# Substitutions in a minibinder against a UspA domain-containing protein

The target is a UspA domain-containing protein from Motiliproteus.

Target sequence: MSKNILLPVDPQEPELVNKALNMAVTQAREQNATLHVLTVLPGFNNPMVASYFPEDAMKQALKTASEKLSSYLEENAPSDIQVQLHAQSGNPYKQILKLAEKLKAELIVIPSRKRNRVDQVLLGSVTAKVVERASCSVLVVRA

Starting binder sequence: SIYELYIYFTIAIGAAIFKYGNEEIRKEFLRVVSKPNISEWDLMNELDEVLEKFEKYLKEKEKQ

The predicted pose of the binder on its target:
Amino acid sequence: MSKNILLPVDPQEPELVNKALNMAVTQAREQNATLHVLTVLPGFNNPMVASYFPEDAMKQALKTASEKLSSYLEENAPSDIQVQLHAQSGNPYKQILKLAEKLKAELIVIPSRKRNRVDQVLLGSVTAKVVERASCSVLVVRA
Amino acid sequence: SIYELYIYFTIAIGAAIFKYGNEEIRKEFLRVVSKPNISEWDLMNELDEVLEKFEKYLKEKEKQ
């Protein structure tokens, strides 16, 4: 029986990702699961929007994001668990849910951004949508 | 850089909405891009919602 844990990350926020990664690694070890790390870049479905975007720029951005994520995991993920990298373009919460369904993920570990002092307990719109719509357990990692 | 990608995506959506959209959709676009402290992922999610309304509007206009 294969088990999968999904960790969505924004590679431009490495400090938040460290805490979420550590919790995801702990869960992967305890369940003997593969850790899937996903980053999502913007994607375009509308031809009028897509015409503003050179195809080479998107390909290079995905490559850069994958390289940053790979380097981060080499430095921060232990070698005793299986890790798979995923880089996709599109709507972040839709891509997270799509991969979680494809993998039949047992758990989504999602980082939550720091709140400033005027906010109480607010989830960003991506995190809120994932929590609401996921068919599996979701662990929200607060800064 | 990846940050530039978010800027270009935002500009592309805005250009399409201001050229072809209605007043309501333009107001929604401006509300989203004016939010302080919004993360890149949240910005893209909210812009995608505005873009979906824009696409629905275009489909309904095409039937007329």

All structures and changes in binding described here come from computation, not from experiment.

## F9L, A12I and L51V

In the starting binder, Phe9 lies against target Pro42, Gly43, Phe44 and Phe53, Ala12 against target Tyr52, and Leu51 against target Val49. Relative to this parent sequence, the mutant is predicted to disfavor complex formation. It cannot be placed reliably on the target, so contacts offer no explanation.

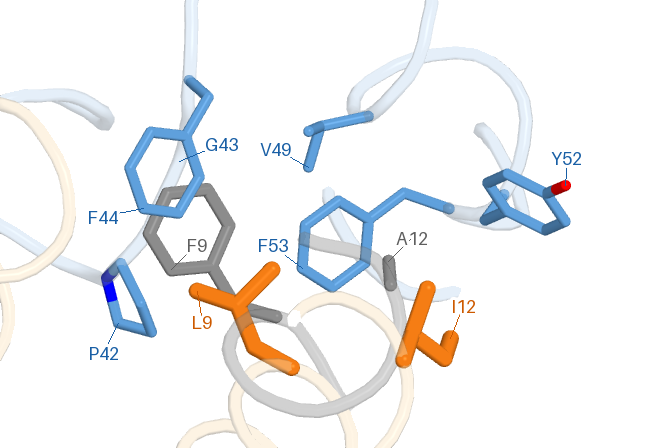
F9L and A12I near target Phe44, Tyr52 and Phe53, with old side chains gray, new ones orange and target residues blue. Each close-up shows one of several predicted models, with close polar atoms joined by dashes; only those that persist from model to model count as bonds in the text.

## W41V and L58I

Binder Trp41 fills a site that includes target Pro8, Val9, Pro92 and Val126, and hydrogen-bonds to the target's Val40 backbone. Binder Leu58 touches target Met48. In silico, the substitutions should lower affinity. No dependable complex emerges, although valine may be too short to fill the tryptophan site.

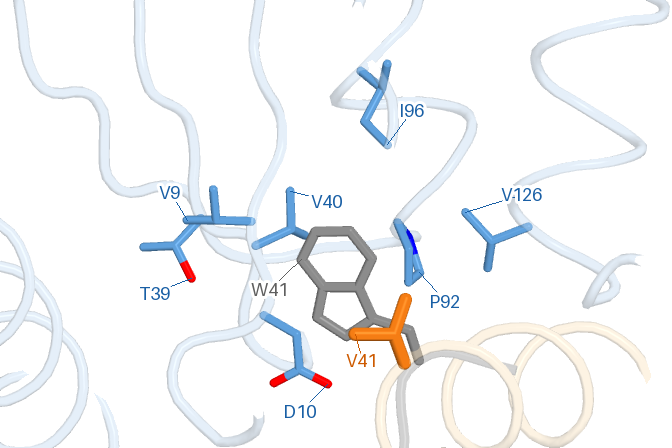
W41V among target Val9, Val40, Pro92 and Val126.

## N37Y, W41N and D42L

Binder Asn37 grazes target Asn116, Trp41 occupies the site by target Pro92, and Asp42 hydrogen-bonds to target Ser125 and Val126. Given these substitutions, the binder is expected to bind far worse. Its placement is uncertain, but a polar group in a nonpolar site and a hydrocarbon replacing a hydrogen-bond acceptor could both be costly.

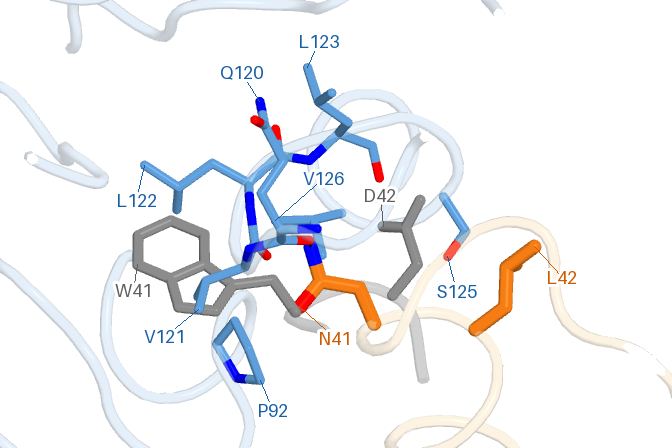
W41N and D42L with target Pro92, Ser125 and Val126.

## F9W and E55D

Phe9, in binder helix 1, covers target Pro42 to Phe44 and Phe53, while Glu55, in helix 3, hydrogen-bonds to target Asn46. In the prediction, this pair seems to favor complex formation, and the mutant becomes the parent sequence.

Binder Trp9 leaves target Phe53 but stays on Pro42 and Phe44 and gains a hydrogen bond to the Gly43 backbone. Binder Asp55 preserves the bond to target Asn46. The indole, which combines a broad face with a hydrogen-bond donor, may suit this loop, though neither substitution is tested alone.

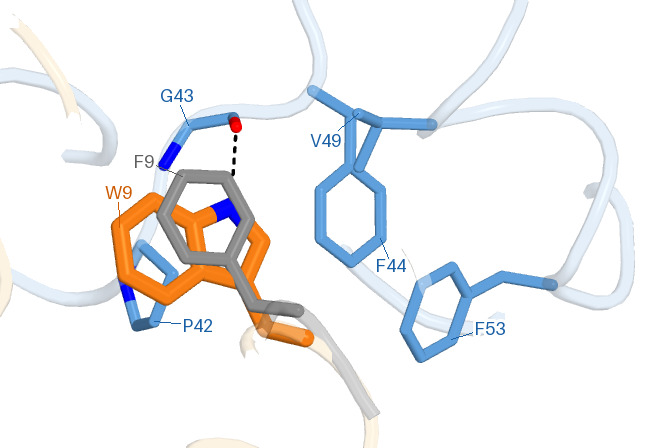
F9W beside target Pro42, Gly43 and Phe44.

## Y20F, N37T and I38E

Binder Tyr20 rests on target Met48. In the binder loop, the Asn37 backbone hydrogen-bonds to target Arg113, which Ile38 only brushes. Computed affinity falls with these substitutions. Binder Phe20 retains the methionine contact, but Thr37 has no stable partner and Glu38 merely skims target Arg113 and Lys114. The loop may have lost an attachment without gaining a salt bridge.

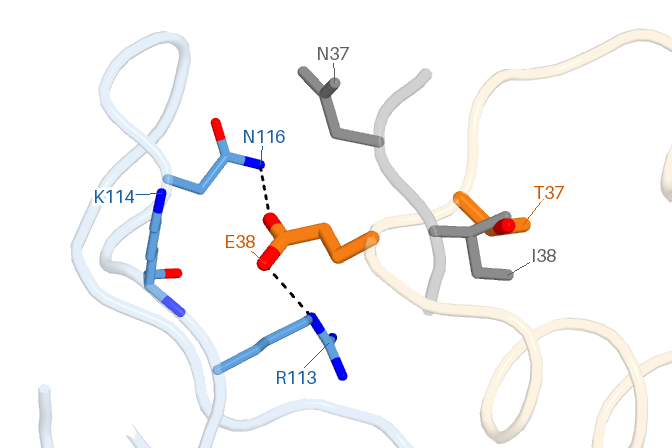
I38E and N37T near target Arg113, Lys114 and Asn116.

## Y6I and W9M

Binder Tyr6 and Trp9 both contact target Pro42, and the tryptophan also engages target Gly43 and Phe44. The mutant is predicted to bind worse. Both new residues still reach the proline, and binder Met9 adds target Phe53, but the Gly43 hydrogen bond disappears. Aromatic rings may cover this surface better than aliphatic chains.

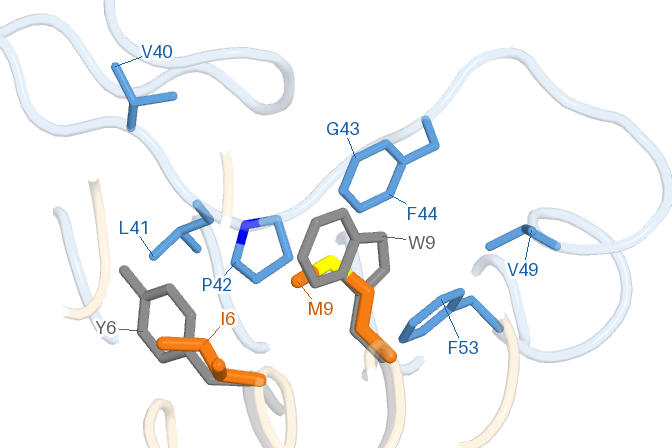
W9M and Y6I around target Pro42, Phe44 and Phe53.

## N45T, E46Q and E49P

In binder helix 3, Asn45 hydrogen-bonds to target Asn91 and Ser125, Glu46 lightly touches that serine, and Glu49 pairs with target Lys129. Relative to the parent sequence, modelled complex formation is strongly disfavored. Binder Gln46 gains a bond to the serine, but Thr45 loses both of the asparagine's bonds and Pro49 removes the salt bridge. Proline, lacking a backbone NH, may also distort the helix.

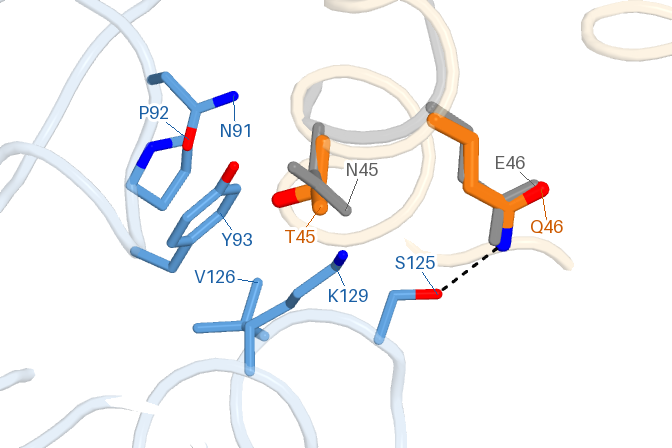
N45T and E46Q facing target Asn91, Tyr93 and Ser125.

## A16V and M44N

Binder Ala16 scarcely reaches target Met48 and Tyr52, while binder Met44 lies across target Val40, Leu41, Pro42 and Pro92. In silico, the substitutions should raise affinity, and both join the parent sequence.

Binder Val16 now packs against target Met48 and Val49. Binder Asn44 keeps both proline contacts and hydrogen-bonds to the target's Gly90 backbone, and binder Glu46 gains a bond to target Ser125. Better filling of a nonpolar gap, the added polar contacts, or both could account for the gain.

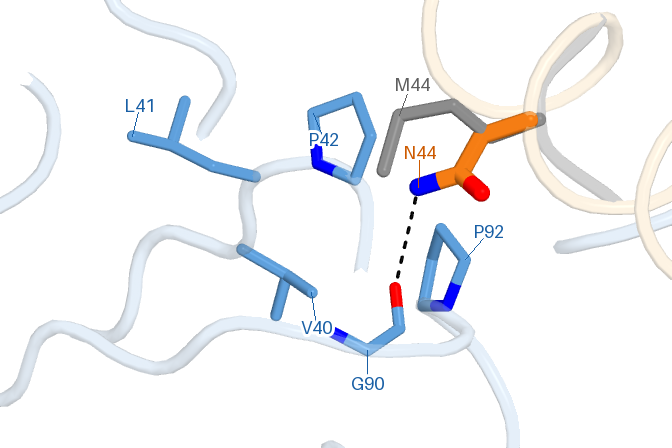
M44N among target Pro42, Gly90 and Pro92.

## E40S and N44W

Binder Glu40 sits near the like charges of target Asp10 and Glu13, and binder Asn44 bonds to target Gly90. With these substitutions, the binder is expected to bind worse. Its Ser40 removes the repulsion and Trp44 keeps the glycine bond, but Trp9 and Glu46 lose their bonds to target Gly43 and Ser125, respectively. The bulky new indole may unsettle its neighbors.

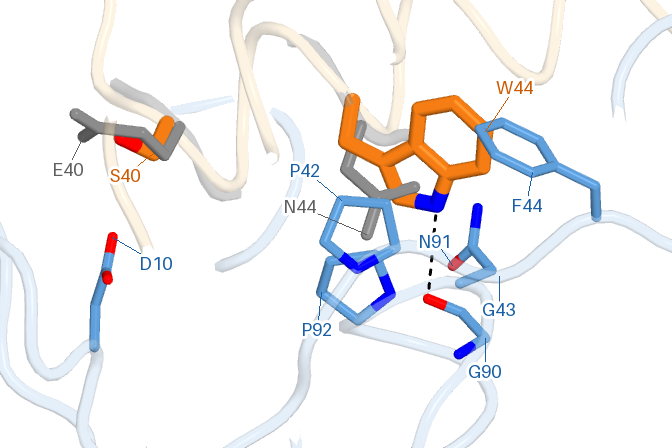
N44W and E40S with target Asp10, Pro42, Gly90 and Pro92.

## W9Q and W41V

Binder Trp9 covers target Pro42 and Phe44, and Trp41 reaches from target Pro92 and Val126 across to Pro8 and Val40. The prediction is that replacing both strongly disfavors complex formation. Binder Gln9 bonds to the backbone of target Pro42 and Gly43, whereas Val41 retains only target Pro92 and Val126. The extra hydrogen bonding apparently cannot offset the loss of so much nonpolar surface.

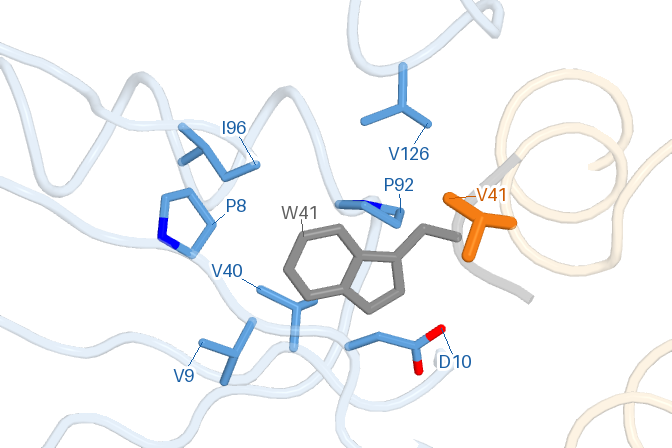
W41V in the site lined by target Pro8, Val40, Pro92 and Val126.

## I13R, Y20F and L58T

Binder Ile13 contacts target Val49, and binder Tyr20 and Leu58 both touch target Met48. By calculation, these substitutions should lower affinity sharply. Binder Arg13 and Phe20 keep their partners, but Thr58 disengages. Placing a charge on this hydrophobic patch while thinning the packing around the methionine is a plausible cause.

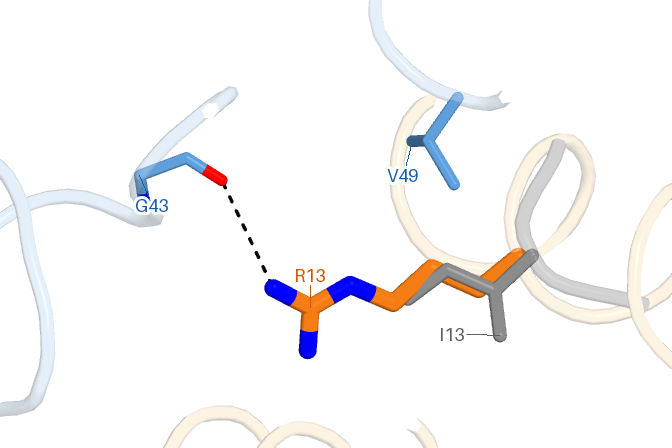
I13R near target Gly43 and Val49.

## Y6V and A12L

Binder Tyr6 lies on target Pro42, and Ala12 sits against target Tyr52 and Phe53. Weaker binding is predicted for the mutant. Both positions keep these contacts, but binder Ala15 loses target Tyr52, and the hydrogen bond from binder Trp9 moves from target Gly43 to Pro42. Leucine may be too large here and shift helix 1.

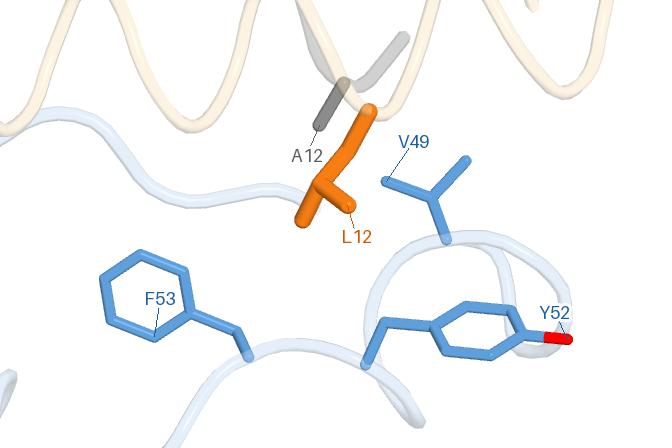
A12L against target Val49, Tyr52 and Phe53.

## W9Y and N45Y

Binder Trp9 hydrogen-bonds to target Gly43, and Asn45 to target Asn91 and Ser125. Relative to the parent sequence, the two tyrosines seem to disfavor the modelled complex. Binder Tyr9 reaches target Val49 and Tyr45 spreads as far as target Lys129, but those hydrogen bonds vanish, as does the one from binder Asp42 to the serine side chain. Added packing probably substitutes poorly for this polar network.

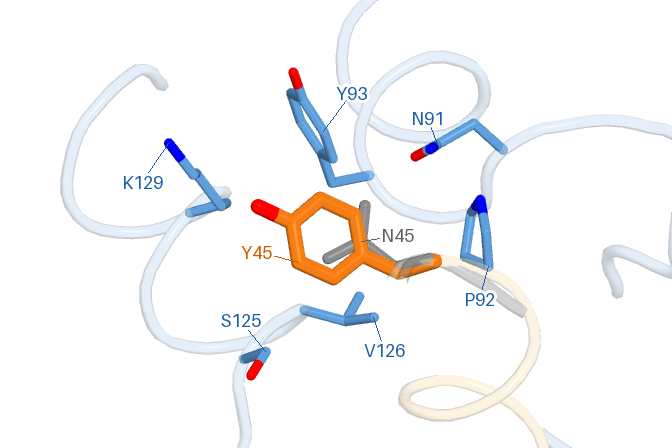
N45Y beside target Asn91, Tyr93, Ser125 and Lys129.

## A15L, V16L and D48S

Binder Ala15 touches target Tyr52, Val16 touches target Met48 and Val49, and Asp48 hydrogen-bonds to target Asn91. In silico, the mutant should have lower affinity. Binder Leu15 and Leu16 both meet the tyrosine, but nearby Ala12 and Ile13 lose target Phe53 and Val49, respectively. Binder Ser48 contacts the asparagine without bonding. Either crowding along helix 1 or the missing bond could be responsible.

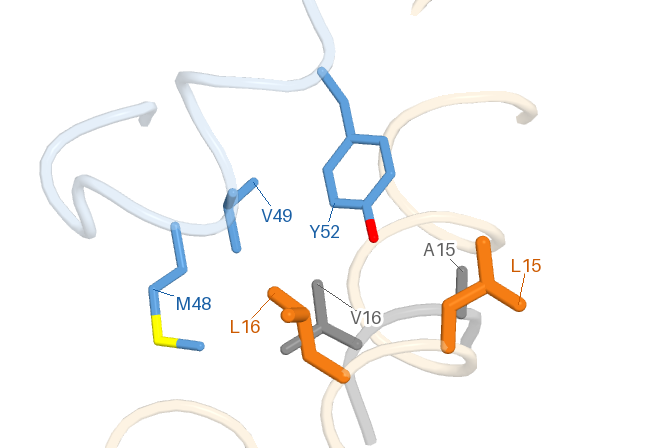
V16L and A15L over target Met48, Val49 and Tyr52.

## L5P and F54Y

Binder Leu5 packs against target Leu41, and Phe54 against target Met48. Given this pair, the binder is expected to bind far worse. Neither new residue makes more than a glancing contact, and binder Ile2 loses target Gln12 and Ala65. Proline may disturb the start of helix 1, while the added hydroxyl may fit poorly beside the methionine.

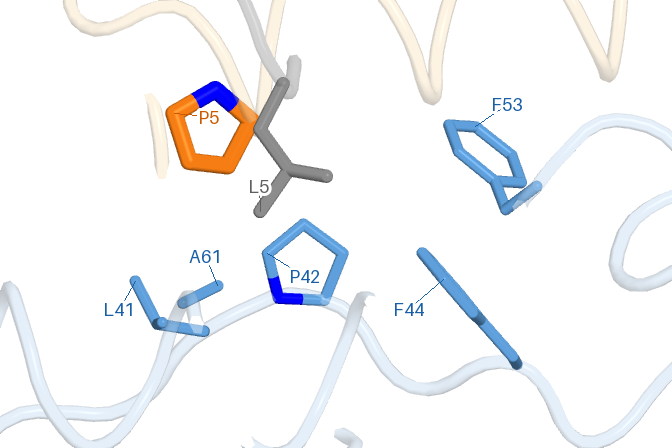
L5P near target Leu41, Pro42 and Phe53.

## I13L, S39A and D48A

Binder Ile13 rests on target Val49, Ser39 grazes target Arg113, and Asp48 bonds to target Asn91. Predicted complex formation is less favorable than for the parent sequence. Binder Leu13 nearly loses the valine, Ala39 remains peripheral, and Ala48 touches the asparagine but cannot hydrogen-bond through its side chain. As with D48S, that lost bond may contribute.

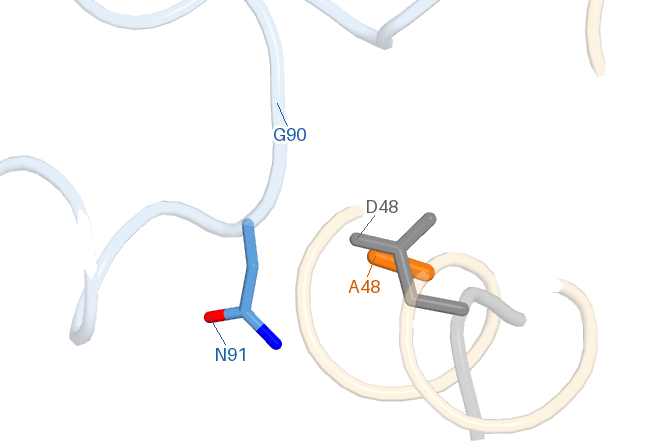
D48A next to target Gly90 and Asn91.

## A15R and I38L

Binder Ala15 contacts target Tyr52, and Ile38 just reaches target Arg113. In silico, these substitutions should not appreciably alter affinity, and the parent sequence is retained. Binder Arg15 and Leu38 make much the same contacts as their predecessors, suggesting tolerant positions at the interface edge.

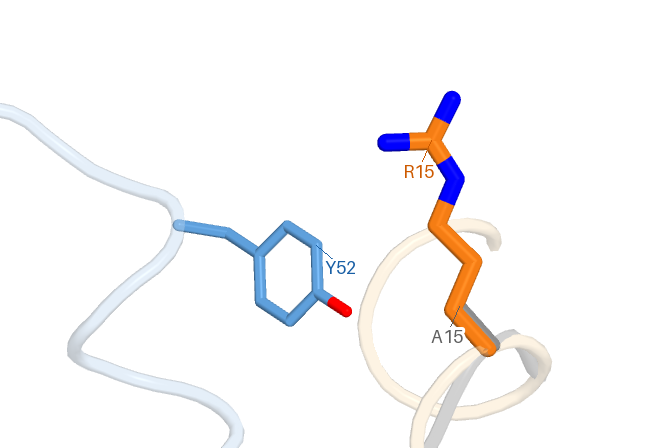
A15R beside target Tyr52.

## W9F and N44M

Binder Trp9 and Asn44 hydrogen-bond to the backbone of target Gly43 and Gly90, respectively. With both starting residues restored, the binder is predicted to bind worse. Its Phe9 and Met44 still pack against the target, but neither bond survives. This suggests that at least one of F9W and M44N contributes to the earlier gains.

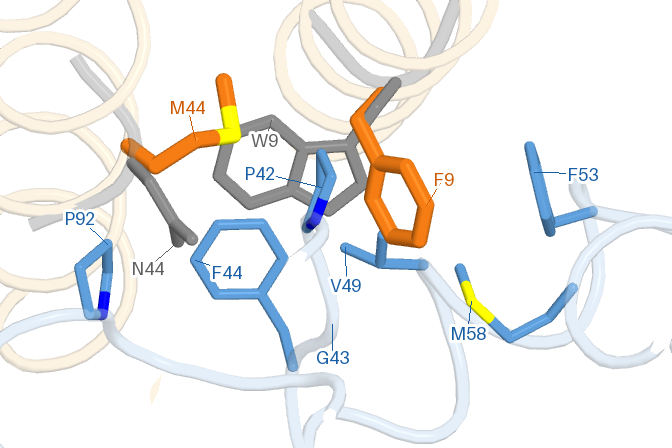
W9F and N44M around target Pro42, Gly43, Phe44 and Pro92.

## L5F, E40N and W41M

Binder Leu5 touches target Leu41, and Glu40 lies near the acidic target residues Asp10 and Glu13. Binder Trp41 fills its broad site and bonds to target Val40. Relative to the parent sequence, the substitutions are predicted to favor complex formation, and all three are kept.

Binder Phe5 spans target Pro42, Phe44, Phe53, Met58 and Ala61, and Asn40 replaces repulsion with a hydrogen bond to target Asp10. Binder Met41 keeps only target Pro92 and Val126, as valine does, and Trp9 loses its bond to target Gly43. The gains at binder positions 5 and 40 may outweigh a cost at 41, or flexible methionine may fit better than valine. The contacts do not distinguish these explanations.

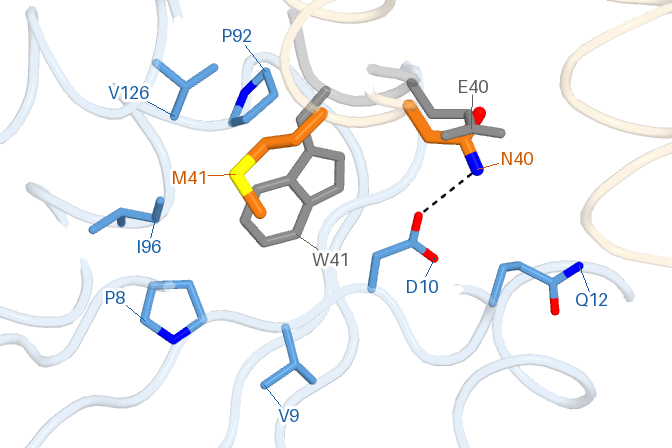
W41M and E40N with target Asp10, Pro92 and Val126.

## The final design

The best design carries L5F, F9W, A16V, E40N, W41M, M44N and E55D. Its interface is modelled with confidence, and it is predicted to bind far better than the starting binder.

Final binder sequence: SIYEFYIYWTIAIGAVIFKYGNEEIRKEFLRVVSKPNISNMDLNNELDEVLEKFDKYLKEKEKQ

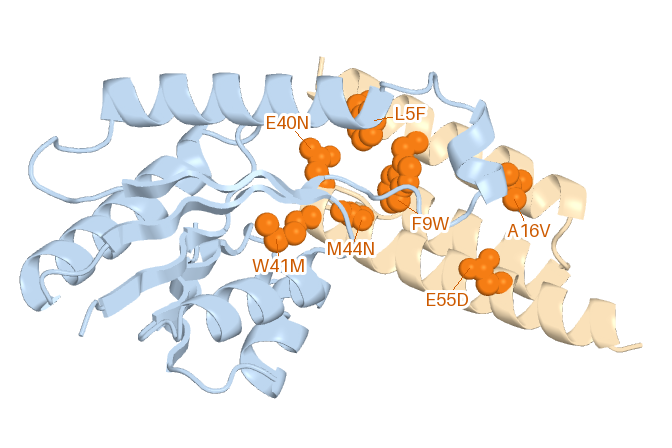
The final complex, with the target pale blue, the binder pale orange and side chains that differ from the start as orange spheres.

## What the target wants from a binder

Every mutant combines substitutions, so preferences at single positions are inferences. On binder helix 1, the predictions favor aromatic residues, Phe5, Tyr6 and Trp9, around target Pro42, and a small Ala12 against target Tyr52. Target Met48 and Val49 are best covered by the largely nonpolar binder residues Ile13, Val16, Tyr20, Leu51, Phe54 and Leu58.

Much of binder helix 3 calls for polar side chains. Favored pairings are neutral Asn40 with target Asp10, Asp42 and Asn45 with target Ser125, Asn44 with target Gly90, Asp48 with target Asn91, and Asp55 with target Asn46. Binder Glu49 and Glu52 complement target Lys129 and Lys94. Binder position 41 appears to need a sizeable hydrophobic residue, methionine or tryptophan, against target Pro92 and Val126.

The predictions weigh against proline in either contacting helix, charged or polar replacements on the hydrophobic patch, short side chains at binder position 41, extra bulk at 12 or 44, and trading the hydrogen bonds of helix 3 for packing alone.